# Substitutions in a nanobody designed against Vibrio acylphosphatase

The target is acylphosphatase from Vibrio.

Target sequence: MMPKGMKFKICGKVQGVGFRYHTAYFALSIGLTGYAKNLVEGDVEVVAFGTDTQLVQMAEFLVKGPRGSRVDGVVKEEIVDTAKRYNGFNIL

Starting nanobody (VHH), numbered sequentially along the chain: QVQLQESGGGLVMTGGSLRLSCAVSGRTFSTLNMAWFRQAPGKEREFVSGMNSDGSITYSADSVKDRFTISRDKTKNTVYLQMNSLKPEDTAVYYCAAVRDLGLIFTRRPESYDYWGQGTQVTVSS

This is the structural model for those sequences.
């Protein structure tokens, strides 16, 4: 099966609260690759590659949010350009 | 295009239960993110519980997460809110809301929702 790429944008109290670290740890634990990145406007961008099941698990994690954060919204967009790959899950 | 109709509200004693229903018409049910909001007198409309379009993700406000459960019946195009262990603080008009699944998984912000029902009153007496 081909891995799918998904871009998530998470808004709320999600910067400066350990969100990216907890997200990267979770992603690695279930086998996703990609990154979590702080955006200038205060949101977090998460790009993840994996199976449909893994991507649903990531979405569930992001909606709940790790302790210390408050997630107010999550938007996803499928990544159609699959040329770019990641070997792990980075914090940017 | 999309119409929402709530039912099931009423008067209930503290500790009681109610189930709210939201009938969805317009035949776009599987493409909609659904949520329940409530508004008490003198307060702003607040998020209660939500479900994404394919039903794989549900989420609830911390104040109700152990007491309220969102569910659906796809064959009836209906979303439910099961409310248990009701408290006087739950007294409010409850609204069903929907928005197209154009990439949105979750939002607690009322302004993100395009379609709204008329509301159903829930009154919890002490």
């Amino acid at each position: 099966m081909m891995p799918k790429g998904m871009k998530f944008k998470i808004c709320g109290k999600v910067q400066g609260v350990g969100f990216r670290y907890h997200t990267a740890y979770f992603a690695l634990s279930i086998g996703l690759t990609g990154y979590a990145k702080n955006l200038v406007e205060g949101d977090v961008e998460v790009v993840a590659f994996g199976t449909d099941t893994q991507l649903v698990q990531m979405a569930e994690f992001l909606v709940k949010g790790p302790r210390g954060s408050r997630v107010d919204g999550v938007v996803k967009e499928e990544i159609v350009d699959t040329a770019k790959r990641y070997n792990g899950f980075n914090i940017l | 295009q999309v119409q929402l109709q709530e039912s099931g509200g009423g008067l209930v004693m503290t500790g009681g239960s109610l189930r709210l229903s939201c009938a969805v018409s317009g035949r776009t049910f599987s493409t909609l993110n659904m949520a329940w909001f409530r508004q008490a007198p003198g307060k702003e409309r607040e998020f209660v519980s939500g479900m994404n379009s394919d039903g794989s993700i549900t989420y609830s406000a911390d104040s109700v997460k152990d007491r309220f459960t969102i569910s659906r019946d796809k064959t009836k195009n209906t979303v439910y809110l099961q409310m248990n262990s009701l408290k006087p603080e739950d007294t409010a008009v409850y609204y069903c809301a929907a928005v197209r699944d154009l990439g949105l998984i979750f939002t607690r912000r009322p302004e993100s929702y395009d379609y709204w029902g008329q509301g159903t009153q829930v009154t919890v007496s002490s």

All structures and binding effects described here are model predictions, and none is an experimental measurement.

## Round 1: S56Q

S56Q, in the binder's CDR2, is predicted to be beneficial. The original serine only grazes E60 on a target helix. Glutamine keeps that marginal contact and also brushes target V56, one helical turn away. A longer neutral side chain may cover a little more of the helix surface, although such faint contacts are thin evidence for a mechanism. The Q56 variant becomes the current lead.

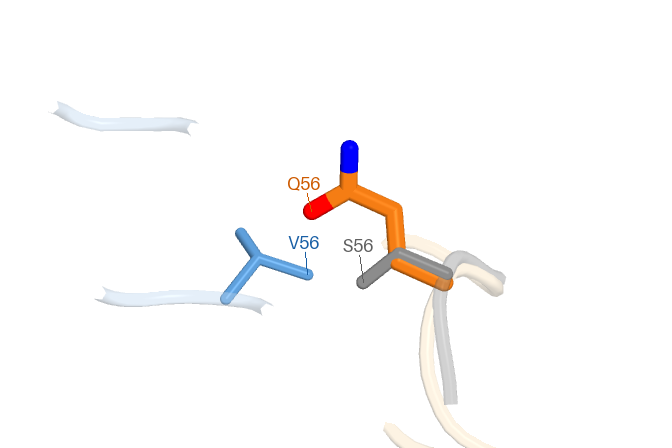
S56Q beside target V56, with the old side chain in gray, the new one in orange and target residues in blue. Each close-up shows one of several predicted models, with close polar atoms joined by dashes; the text follows the consensus of the predictions, so the two can differ.

## Round 2: L104F

With L104F in CDR3, the modelled interface deteriorates. Binder L104 makes only glancing contact with V74 and V75 on a target strand, yet the phenylalanine variant cannot be placed on the target with confidence. There are therefore no reliable new contacts to compare. One possibility is that a rigid aromatic ring is harder to accommodate beside the strand than leucine is. The current lead keeps L104.

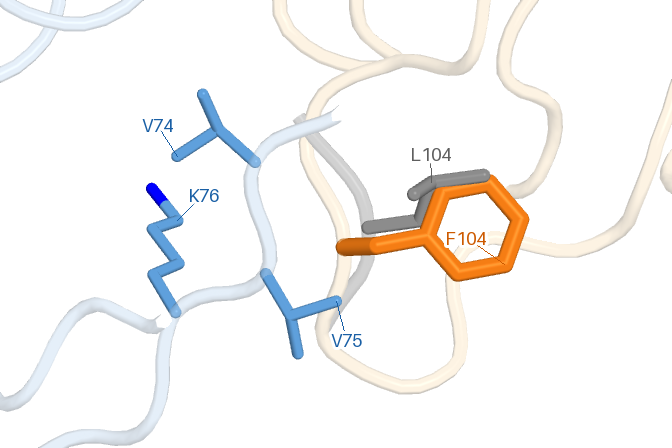
L104F with target V74, V75 and K76.

## Round 3: R109Y

R109Y is inferior to the current lead by the score. Binder R109, in CDR3, forms a salt bridge with D72 on the target strand, and the tyrosine variant yields no dependable binding geometry. Tyrosine can donate a hydrogen bond but has no positive charge to pair with a carboxylate. Losing that pairing is a plausible cause, though the added ring could also contribute. R109 stays.

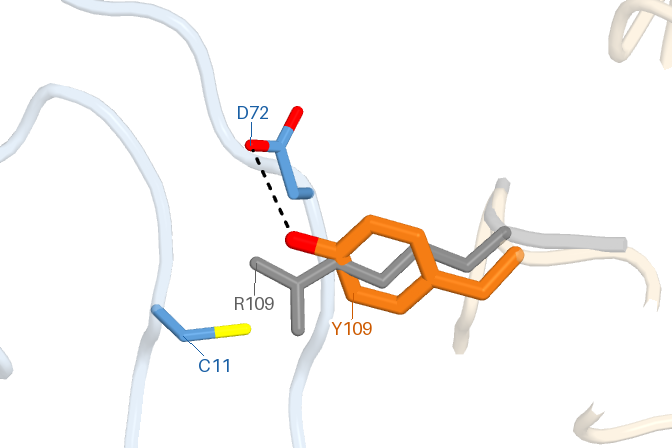
R109Y with target C11 and D72.

## Round 4: Y59Q

Replacing Y59 in the binder's CDR2 with glutamine gives a predicted gain. The tyrosine rests against V63 and K64 of the target helix. Glutamine gives up the K64 contact, still lies against V63, and adds a hydrogen bond to the V63 backbone.

The amide appears to suit this spot because it can satisfy a backbone polar group while the rest of the side chain covers the valine. That directional bond may be worth more than the broader contact of the ring. Q59 joins Q56 in the current lead.

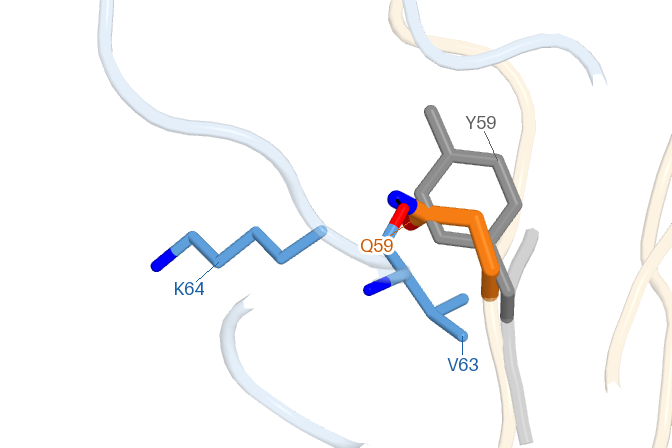
Y59Q with target V63 and K64.

## Round 5: R108K

R108K, in CDR3, brings a large predicted loss. Binder R108 does several jobs on the target strand: it hydrogen-bonds to the backbone of V71, lies against D72, forms a salt bridge with it, and pairs with it backbone to backbone. Lysine retains only the backbone pairing. Nearby, binder F106 loses its contact with target V71.

Although the charge is conserved, the chemistry differs. Arginine's flat guanidinium group can donate hydrogen bonds in several directions, whereas lysine carries a single ammonium group on a flexible chain. The loss probably reflects a side chain that no longer engages the target, and the substitution is dropped.

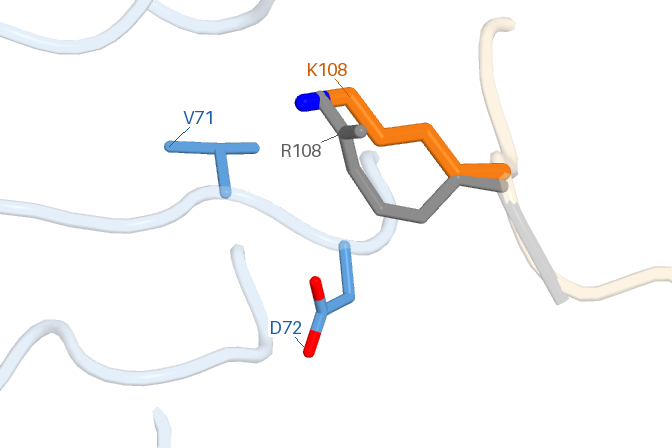
R108K with target V71 and D72.

## Round 6: R108N

Asparagine at the same position, R108N, is superior to the current lead by the score. Binder N108 keeps the backbone pairing with target D72, stays in close contact with that residue, and makes a hydrogen bond to it in place of the salt bridge. The bond to the target's V71 backbone disappears. In this model, so do the contact between binder F106 and target V71 and the salt bridge from binder R109 to target D72.

Taken together, the three residues tried here suggest that engaging D72 directly matters more than carrying a positive charge. A short amide may do so with less loss of flexibility than arginine, but the contacts alone do not explain its advantage. N108 is carried forward.

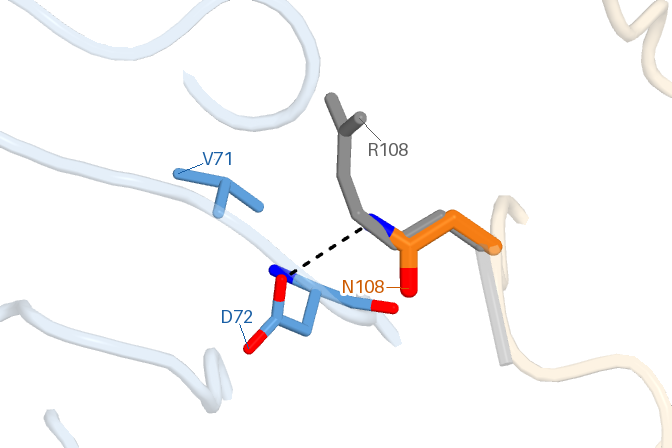
R108N with target V71 and D72.

## Round 7: T107N

T107N in CDR3 is predicted to be strongly deleterious. Threonine and asparagine both just skim target D72 and G73. Elsewhere, binder I105 gains contact with target V63 and binder F106 with target V71 and G73, while binder I57 loses contact with target E60.

These shifts do not account for so large a loss. Threonine is branched at its beta carbon and favors an extended backbone, so it may help shape the loop between binder residues 106 and 108, both of which pair with the target strand. The current lead retains T107.

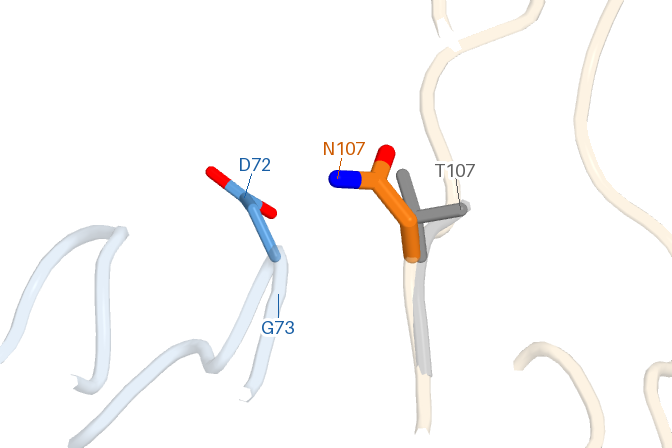
T107N with target D72 and G73.

## Round 8: G103T

The modelled interface improves with G103T. This CDR3 position makes a backbone-to-backbone hydrogen bond with target K76 both before and after the substitution, and no new contact appears to explain the gain.

Backbone preference offers a possible reason. Glycine is very flexible, while threonine is well suited to the extended shape needed for pairing with a strand. It may therefore lower the cost of ordering the loop against the target. T103 enters the current lead alongside Q56, Q59 and N108.

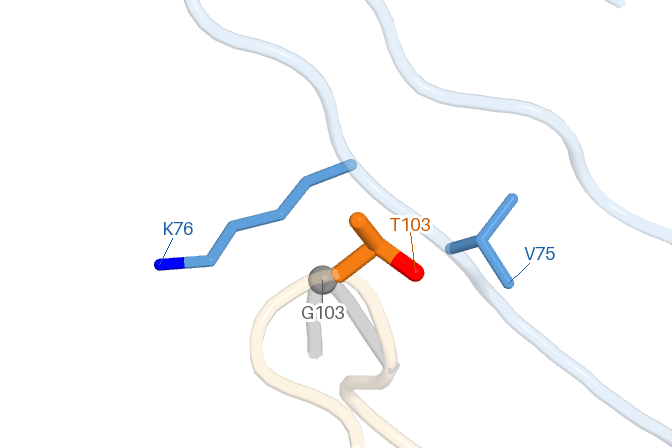
G103T with target V75 and K76.

## Round 9: F106Y

F106Y is predicted to be about neutral. In the current lead, F106 of the binder's CDR3 sits against V63 on the target helix and D72 on the strand, and its backbone hydrogen-bonds to that of target V74. Tyrosine preserves all of this and also contacts target V71 and G73.

The shared aromatic ring seems to do the useful work. The hydroxyl is tolerated but finds no hydrogen-bond partner on the target, and the wider contact brings no clear advantage. F106 is kept.

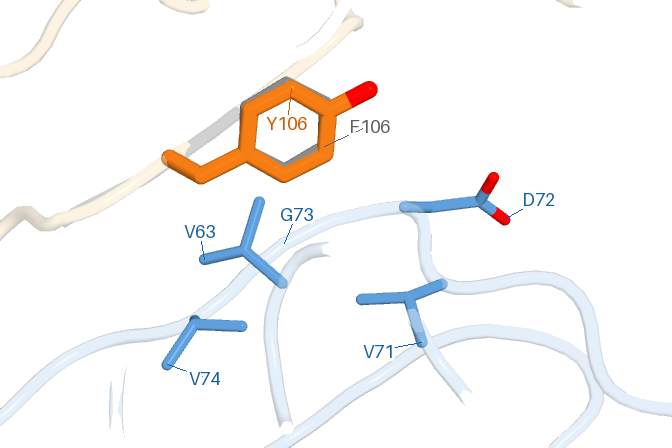
F106Y with target V63, V71, D72, G73 and V74.

## Round 10: Q59L

By the score, Q59L is far inferior to the current lead. Leucine at this CDR2 position lies against target V63 and K64, much as the original tyrosine did, but cannot make glutamine's hydrogen bond to the V63 backbone. Binder L102 gains a backbone hydrogen bond to target K76 and binder F106 regains contact with target V71, without making up the difference.

Both tyrosine and leucine lack the bond to V63, and both fare worse than glutamine. This supports the inference that the position needs a well-placed hydrogen-bond donor more than additional hydrophobic surface. Q59 remains.

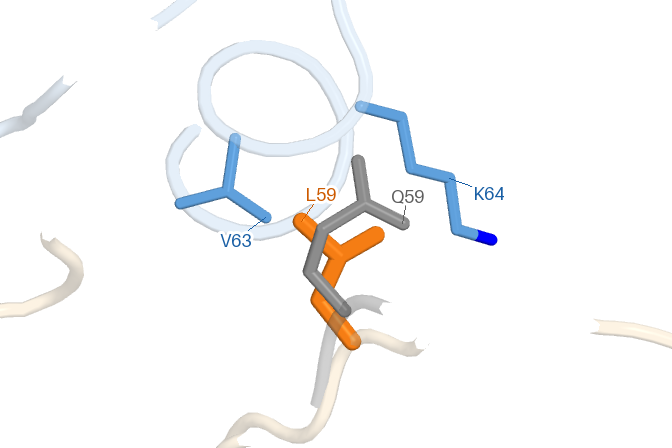
Q59L with target V63 and K64.

## Round 11: I105A

Shortening I105 in CDR3 to alanine causes the modelled interface to deteriorate sharply. The isoleucine nestles against target F8, V74 and K76, and pairs with V74 through the backbone. Alanine keeps the backbone bond and still touches V74 and K76, but no longer reaches F8.

A methyl group probably leaves this largely hydrophobic patch underfilled. Since the backbone bond survives, the result points to the isoleucine side chain as an anchor in its own right. The current lead is unchanged.

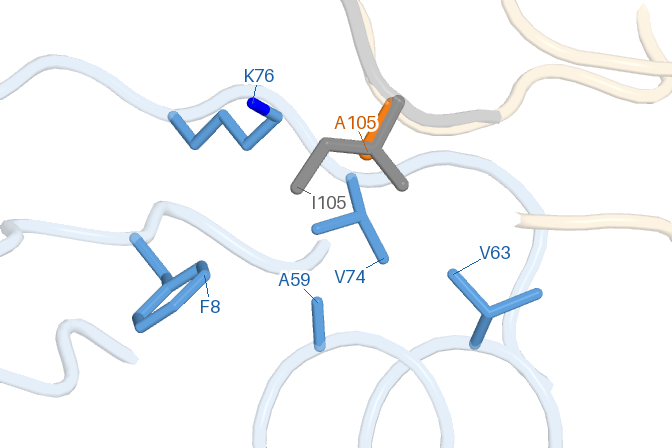
I105A with target F8, A59, V63, V74 and K76.

## Round 12: N108R

N108R, which restores the starting residue now that T103 is present, results in a predicted loss. Arginine keeps the backbone pairing and close contact with target D72, exchanges asparagine's hydrogen bond for a salt bridge, and recovers the bond to the target's V71 backbone. Binder F106 also touches target V71 again.

The outcome agrees with round 6, so the preference for asparagine holds with either glycine or threonine at binder position 103. Again the richer set of contacts does not explain the ranking. An exposed salt bridge may repay little of the cost of desolvating and ordering a long side chain. N108 is retained.

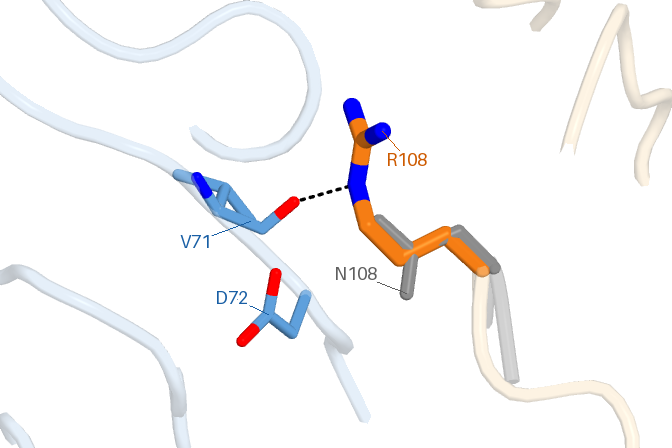
N108R with target V71 and D72.

## Round 13: F106N

A large predicted loss follows F106N. Binder F106 spans target V63 and D72 while pairing with the V74 backbone, and the asparagine variant has no reliably modelled position on the target. A small polar amide is presumably a poor replacement for a ring that covers nonpolar surface between helix and strand. Together with the tolerance of tyrosine, this suggests a need for a large, mostly hydrophobic side chain. The substitution is discarded.

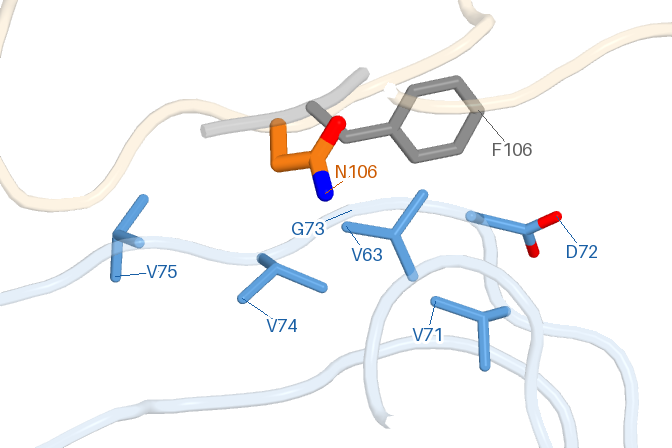
F106N, with the variant laid onto the earlier design's pose, beside target V63, V71, D72, G73, V74 and V75.

## Round 14: Q56K

Q56K leaves the modelled interface about as good as before. Binder Q56 only brushes target V56 and E60. Lysine settles more firmly against target V56, and binder F106 picks up contact with target V71, but no salt bridge forms with the nearby target E60.

Glutamine and lysine are both long and fare alike, while the shorter serine fared worse. Reach may thus matter more than charge at this CDR2 position. The current lead keeps Q56.

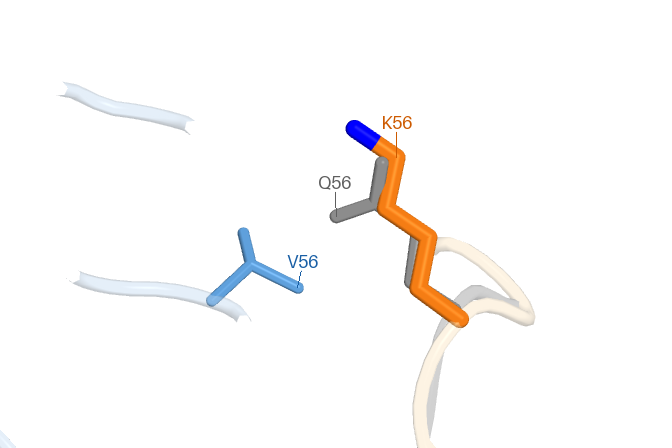
Q56K with target V56.

## Round 15: I105D

The model finds I105D strongly deleterious. Isoleucine's contacts with target F8, V74 and K76 cannot be compared with new ones, because the placement of the aspartate variant is too uncertain. Burying a carboxylate against phenylalanine and valine would carry a heavy desolvation cost, and the neighboring target K76 apparently offers no rescue. As with alanine, the likely problem is the removal of a bulky hydrophobic anchor. I105 stays.

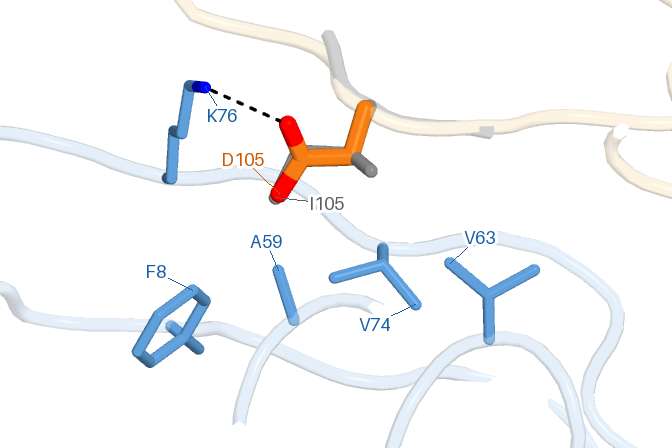
I105D with target F8, A59, V63, V74 and K76.

## Round 16: F106L

F106L is inferior by the score. Leucine maintains the contact with target V63 and the backbone pairing with target V74, but loses the ring's contact with target D72. Three hydrogen bonds appear elsewhere: binder Q59 to the backbone of target V71, the backbone of binder L102 to target K76, and binder T107 to the backbone of target D72. They do not offset the loss.

At binder position 106, phenylalanine and tyrosine are comparable, leucine is worse and asparagine is much worse. Hydrophobicity seems to supply part of what is needed, and a broad aromatic face the rest. F106 is retained.

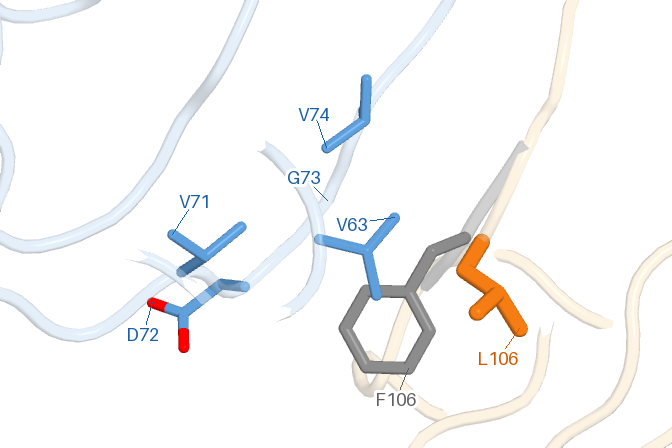
F106L with target V63, V71, D72, G73 and V74.

## The final design

The best design is the lead established in round 8, S56Q + Y59Q + G103T + R108N. It is far superior to the starting nanobody by the score, and its interface is predicted with confidence.

Final sequence: QVQLQESGGGLVMTGGSLRLSCAVSGRTFSTLNMAWFRQAPGKEREFVSGMNSDGQITQSADSVKDRFTISRDKTKNTVYLQMNSLKPEDTAVYYCAAVRDLTLIFTNRPESYDYWGQGTQVTVSS

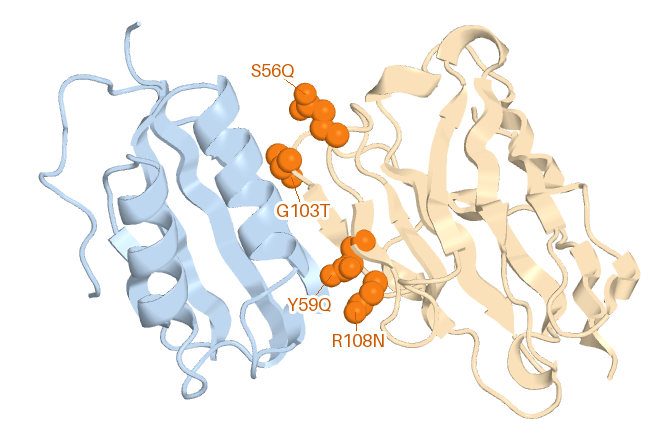
The whole final complex, with the target in pale blue, the binder in pale orange and the side chains that differ from the start as orange spheres.

## What the predictions favor against this target

The predictions favor a CDR3 that runs along the target strand, with backbone hydrogen bonds from binder T103 to target K76, from binder I105 and F106 to target V74, and from binder N108 to target D72. Two side chains appear to anchor this pairing. Binder position 105 needs a bulky hydrophobic residue such as isoleucine to reach target F8, and position 106 needs phenylalanine or tyrosine to span target V63 and D72.

Around target D72, the preferred binder residues are asparagine at 108 and arginine at 109, whose salt bridge is present in the final model. Threonine is favored at binder positions 103 and 107, possibly for its effect on loop shape.

On the target helix, CDR2 does best with glutamine at 59, bonded to the backbone of target V63, and a long side chain such as glutamine or lysine at 56. Binder I57, which lies against target A59, E60 and V63, and T58, whose backbone bonds to target K64, complete this surface but were not varied.

The binder substitutions to avoid, according to the predictions, are small or polar residues at 105, non-aromatic residues at 106, leucine at 59, asparagine at 107, lysine at 108, and aromatic rings like those tried at 104 and 109. Conserving a charge or adding contacts does not by itself improve predicted binding.